Designing a minibinder against Ligilactobacillus ZapA

How does a small protein grip a surface that is partly oily and partly polar? This site on the cell division protein ZapA from Ligilactobacillus mixes isoleucine, leucine and methionine with amides and charged groups. A binder has to cover the nonpolar side chains without stranding polar ones away from water. All structures and outcomes here come from computational predictions of the interface, not from measurements.

The target sequence: MDEQVRRFKVEIDGQTYTVIGKHSPEHMKAVVDTVEEQLNQIKEMMPSLSREKAAILIALNAVSDQLDKQAQLNELTAGSAKEQE

The starting binder, 88 residues long: SNYTLEELKEQLIDSLDYAIREVDSGDVDALKIFRKARRATKKAKSFEELIQVIRDLLSDLDILGSDDPVVFLARHAALRIYRKAIAQ

Predicted structure:
Amino acid sequence: MDEQVRRFKVEIDGQTYTVIGKHSPEHMKAVVDTVEEQLNQIKEMMPSLSREKAAILIALNAVSDQLDKQAQLNELTAGSAKEQE
Amino acid sequence: SNYTLEELKEQLIDSLDYAIREVDSGDVDALKIFRKARRATKKAKSFEELIQVIRDLLSDLDILGSDDPVVFLARHAALRIYRKAIAQ
């Protein structure tokens, strides 16, 4: 059980940030690695896009995926009740 | 989540149709890019071909350099479908 608040120094796109939270170091590494991967894909395909717009694209994609996964979870929890027909 | 090729093609075509409808009708270059991508999407017969269509689309939009919100939304949609396609 990890109830401790931790401070993580992370580097994203050459910039250092301090992220505060209760997550494990393994979780934070996975988050940072995922953001770096998505940013690298954007830089490869759209090298002229500013960092600001690239960050917004990442945020839009992440929130859209989160909402899709929430909808899928909701359907799975409701699906058994509908099969009585 | 698993997606079929046809599902991802349909999603991209829907996004391109929206972009064609909503972008400034005087933006001839943006319209040309969207229509080219739409034709290429219809012809794609594999995830690899669809991935290349999306790469070409995003590269073309990057070169265009438009600040039009409709173009930005098209980048968002294309990137999202790209990520789904490479996960297959």

Edits always refer to the binder, and each mutant is built on and compared with the best design so far.

1. What does A74L do in the binder's fourth helix, where A74 has no steady contact with the target? It is expected to leave affinity about the same. The leucine finds no lasting partner either, so its extra nonpolar surface probably goes unused. The starting design stays.

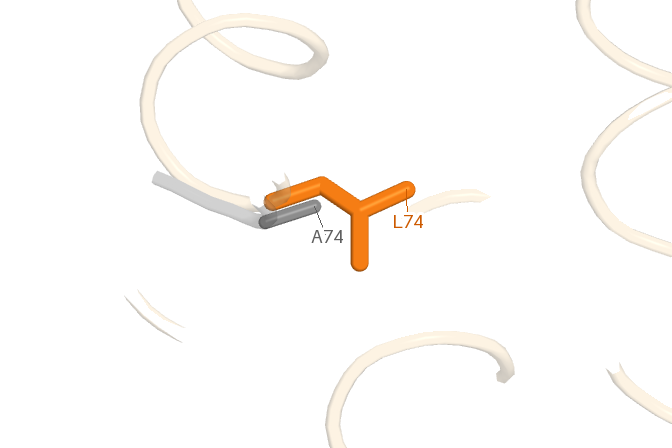
A74L is shown with no target residue near enough to draw; close-ups use gray for the old side chain, orange for the new and blue for the target. Throughout, dashed lines are the polar contacts of just the one model drawn; the text goes by what most predictions agree on, which may be fewer bonds.

2. What happens with F72A+H76N+Y82V? F72 rests against the target's K53, I56 and L57, H76 touches L60 and hydrogen-bonds to N61, and Y82 lies on M45. The mutant is expected to reduce affinity sharply and is dropped. No reliable binding arrangement emerges. Removing three rings probably costs too much contact surface, though no single edit can be blamed.

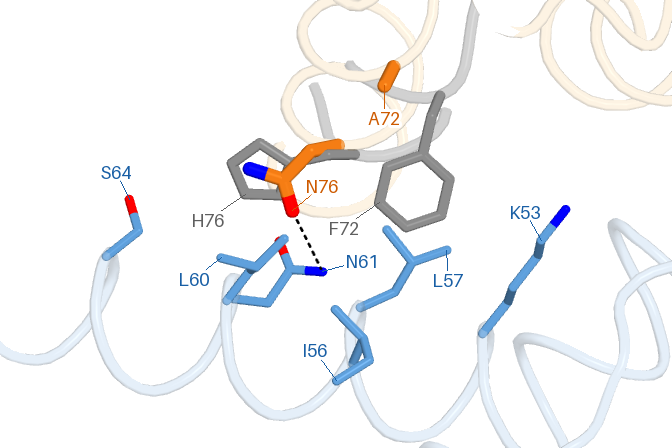
H76N and F72A are shown with the target's K53, I56, L57, L60, N61 and S64.

3. How does R80L fare? R80 touches the target's S64, forms a salt bridge with D68 and makes a backbone hydrogen bond to N61. This edit alone is expected to reduce affinity greatly, and the binder can no longer be placed with confidence. The likely reason is that this polar, acidic patch suits a long, positive side chain that donates hydrogen bonds, which leucine cannot do. R80 stays.

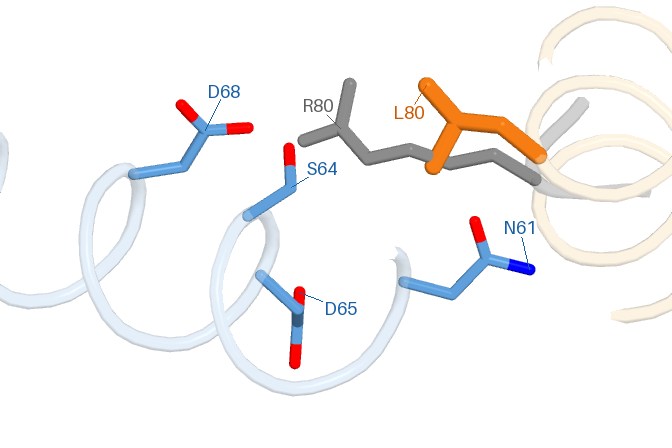
R80L is shown with the target's N61, S64, D65 and D68.

4. What about R75I, where the arginine lies against the target's M46 and L57? It is expected to enhance affinity, and the mutant becomes the best design so far. Isoleucine touches the same residues. Both are nonpolar, so the gain plausibly comes from covering them without bringing along a charge that has no partner there.

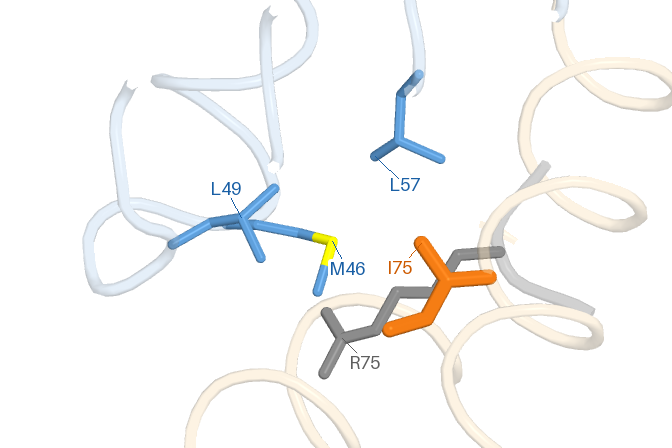
R75I is shown with the target's M46, L49 and L57.

5. What follows from R83Q, given that R83 leans on the target's Q38? Affinity is expected to hold roughly steady. The glutamine hydrogen-bonds to the target's Q41 and N61, and the binder's R80 gains a salt bridge with D65. New polar bonds may do little more than replace bonds to water, and the edit is not kept.

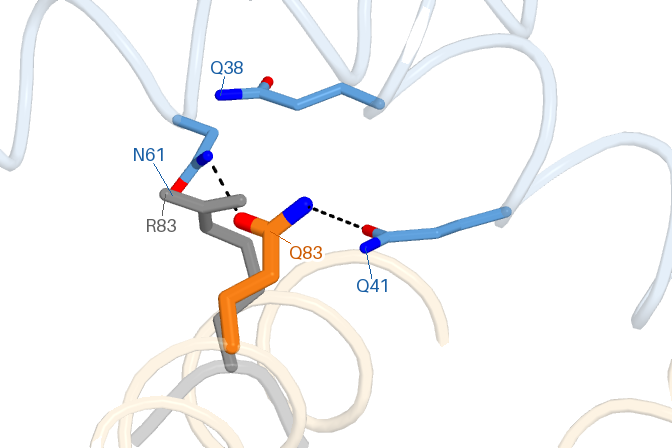
R83Q is shown with the target's Q38, Q41 and N61.

6. How does Q11E+Y82F+R83W compare? Q11, in the first helix, has no steady target contact, while Y82 lies on the target's M45 and R83 on Q38. Together the edits are expected to enhance affinity, and all three are carried forward. E11 remains out of contact, F82 touches Q41 as well as M45, and W83 spreads over Q38, I42, I58 and N61 while hydrogen-bonding to Q41. The binder's F72 loses I56, and R80 loses S64 and D68. The broad tryptophan ring may outweigh those losses, but this mutant cannot separate the edits.

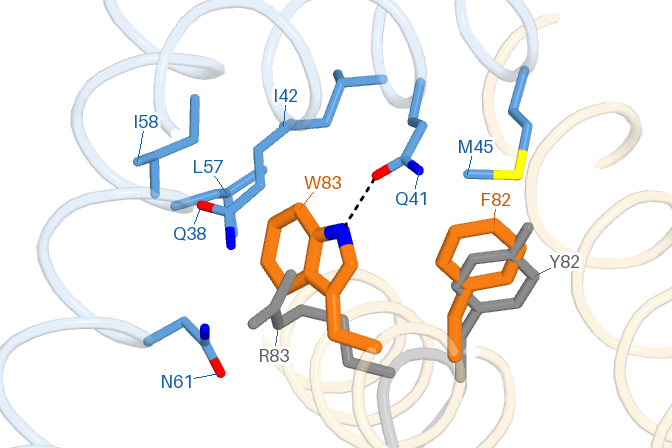
R83W and Y82F are shown with the target's Q38, Q41, I42, M45, L57, I58 and N61.

7. What is the effect of R55Y+L58F+L79K? R55 forms a salt bridge with the target's E44 and touches M45, L58 lies on M45 and M46, and L79 on I42 and L57. The combination is expected to reduce affinity steeply and is set aside. Y55 keeps M45 but loses the salt bridge, F58 keeps both methionines, and K79 retains only I42. The binder's W83 slips off I42 and I58, although F72 regains I56 and R80 regains D68. A lysine charge among nonpolar residues is a plausible cause, but the other edits may contribute.

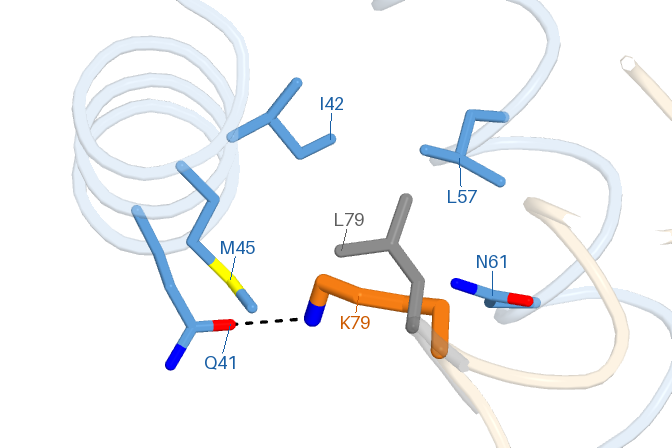
L79K is shown with the target's Q41, I42, M45, L57 and N61.

8. What comes of S1N at the binder's N-terminus, where S1 only grazes the target's Q72? Affinity is expected to be essentially unchanged. The asparagine hydrogen-bonds to Q72, but a bond from an exposed, probably mobile chain end may be worth little. S1 stays.

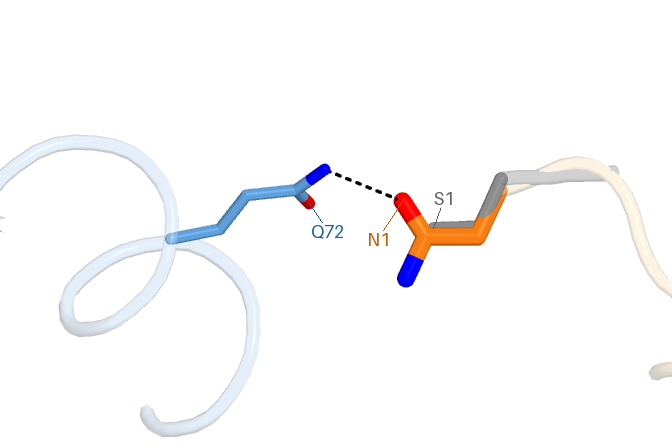
S1N is shown with the target's Q72.

9. How does the binder respond to I75S+L79A+F82L? I75 covers the target's M46 and L57, L79 covers I42 and L57, and F82 meets Q41 and M45. The mutant is expected to reduce affinity by a wide margin and is discarded. S75 just brushes M46, A79 has no steady contact, and L82 keeps only M45. The binder's D67 also loses its salt bridge with K53. F72 and R80 recover some contacts, apparently too little to make up for shrinking three side chains over the nonpolar patch.

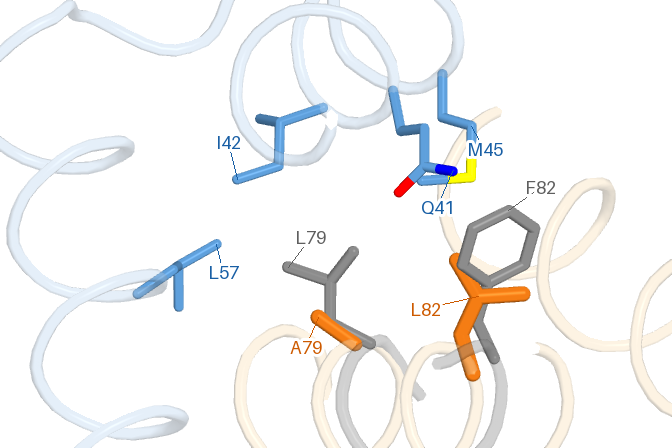
F82L and L79A are shown with the target's Q41, I42, M45 and L57.

10. What does S1T change, starting again from the serine that skims the target's Q72? It is expected to make no real difference to affinity and is not adopted. Threonine makes the same faint contact, which again suggests that this position contributes little.

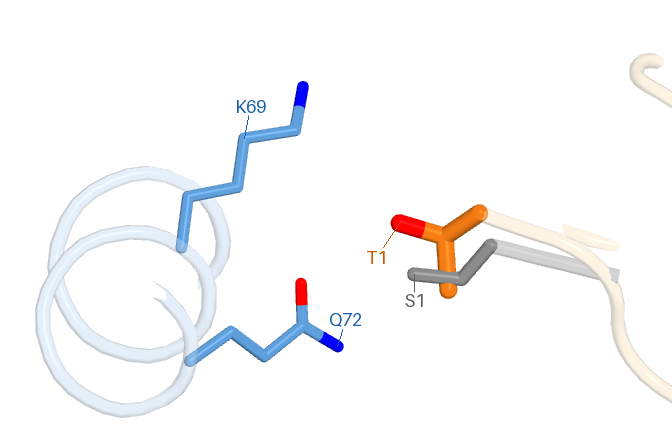
S1T is shown with the target's K69 and Q72.

11. Where does L58A+L79K+F82Y lead? L58 sits on the target's M45 and M46, L79 on I42 and L57, and F82 on Q41 and M45. These edits are expected to reduce affinity substantially, so none is kept. A58 still touches both methionines, K79 meets I42, L57 and N61, and Y82 keeps only M45. The binder's W83 loses I42, while F72 gains I56 and H76 bonds to N61. With so much contact preserved, the trouble may be chemical: lysine again brings a charge into nonpolar surroundings, and alanine offers less cover than leucine. Neither is tested alone.

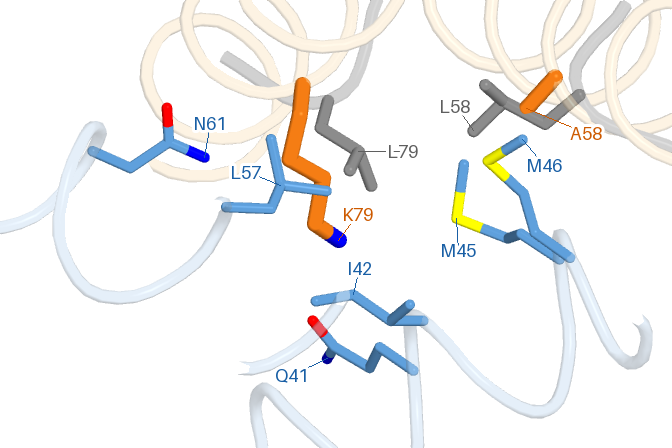
L79K and L58A are shown with the target's Q41, I42, M45, M46, L57 and N61.

12. What does F82Y do by itself to the ring that lies on the target's Q41 and M45? Affinity is expected to stay much as it is, and F82 is retained. Tyrosine touches the same residues, while the binder's F72 gains I56 and W83 loses I58. The hydroxyl seems to matter little, so this edit is unlikely to explain the loss in mutant 11.

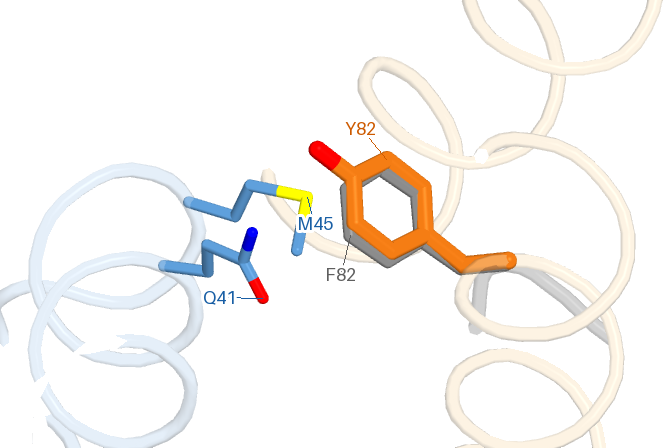
F82Y is shown with the target's Q41 and M45.

13. What results from L58R+F82W+I86T? L58 rests on the target's M45 and M46, F82 on Q41 and M45, and I86 hardly reaches Q41. The set is expected to reduce affinity severely and is left behind. The prediction gives no trustworthy placement, so the new contacts are unknown. A charge against the methionines or an oversized ring at position 82 could be responsible.

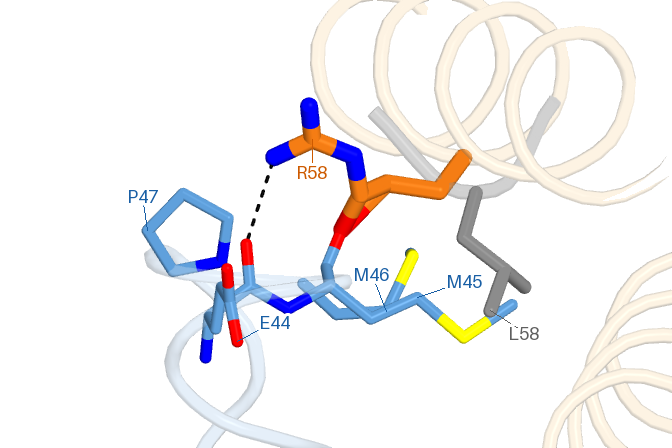
L58R is shown with the target's E44, M45, M46 and P47.

14. What if W83R restores the original arginine? W83 covers the target's Q38, I42, I58 and N61 and hydrogen-bonds to Q41. The reversal is expected to reduce affinity, so W83 stays. Arginine keeps Q38 and the bond to Q41 but gives up the rest, and the binder's F82 loses Q41 while F72 gains I56. This isolates one edit from mutant 6 and suggests that tryptophan helps through a breadth of packing that neither arginine nor glutamine provides.

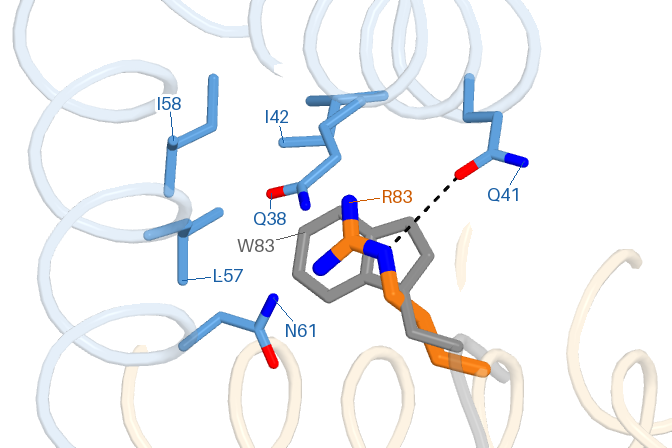
W83R is shown with the target's Q38, Q41, I42, L57, I58 and N61.

15. How does H76A turn out, with the histidine now lying against the target's L57 and L60? It is expected to enhance affinity, giving a new best design so far. Alanine makes only slight contact with those leucines, but the binder's F72 regains I56 and R80 hydrogen-bonds to N61 and S64. D67 loses its salt bridge with K53, and W83 loses I58. Removing a bulky, polar ring may let its neighbours settle more favorably. It also hints that losing histidine is not in itself what hurts mutant 2.

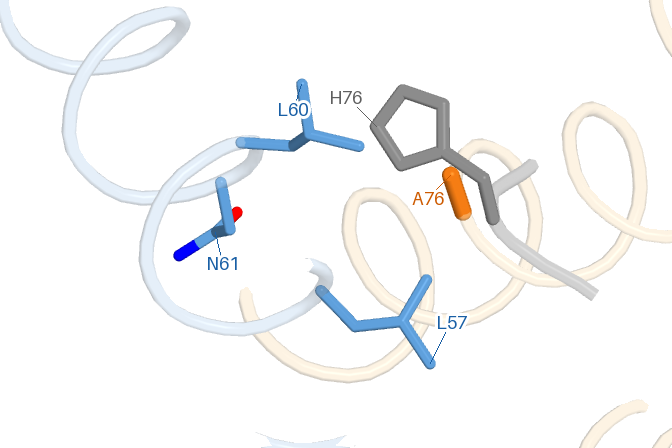
H76A is shown with the target's L57, L60 and N61.

16. What is the result of Y3T, in the loop where Y3 lightly brushes the target's Q72? Affinity is expected to remain about level, and Y3 stays. Threonine has no steady contact, suggesting that the tyrosine adds little at the interface.

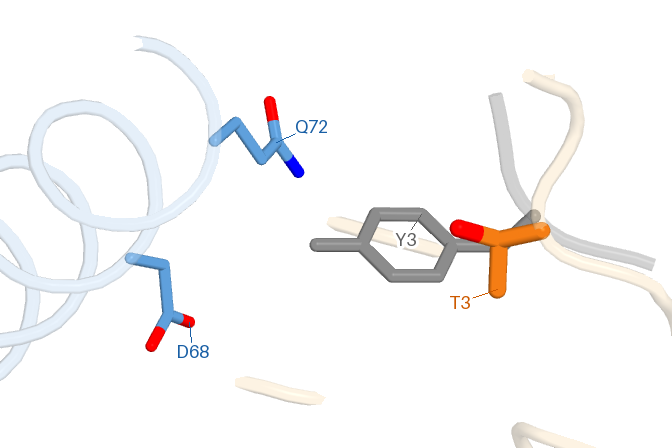
Y3T is shown with the target's D68 and Q72.

The best design overall is mutant 15, which carries Q11E+R75I+H76A+Y82F+R83W. It has a confidently modelled interface and is expected to enhance affinity greatly over the start.

Its sequence: SNYTLEELKEELIDSLDYAIREVDSGDVDALKIFRKARRATKKAKSFEELIQVIRDLLSDLDILGSDDPVVFLAIAAALRIFWKAIAQ

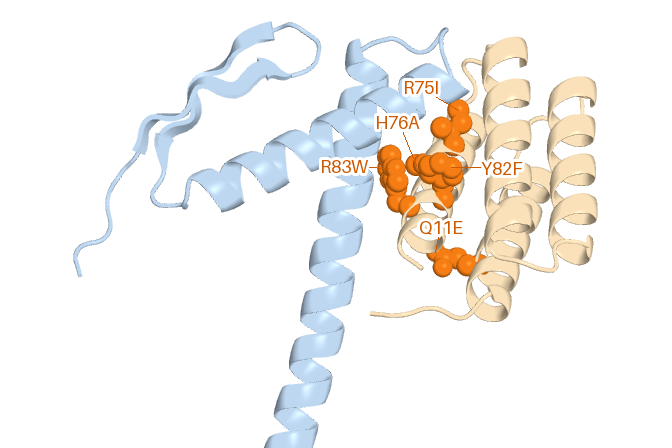
The final complex is shown with the target pale blue, the binder pale orange and the side chains that differ from the start as orange spheres.

What does this target want from a binder? The predictions favor nonpolar cover for the target's I42, M45, M46 and L57, supplied by the binder's L58, I75 and L79, with F72 reaching K53, I56 and L57. They favor tryptophan at 83, phenylalanine or tyrosine at 82, and a small alanine over histidine at 76. Support is firmest at 75, 76, 80 and 83, where single edits shift the outcome; positions 58, 72 and 79 change only in combinations.

Along the polar edge, the predictions favor R80 facing the target's N61, S64, D65 and D68. The binder's D62 also hydrogen-bonds to S48 and the backbone of S48 and L49, though it is never varied. They argue against leucine at 80, charges over the nonpolar patch and shrinking several of its covering side chains at once. The edits tried at positions 1, 3 and 74 bring no predicted benefit.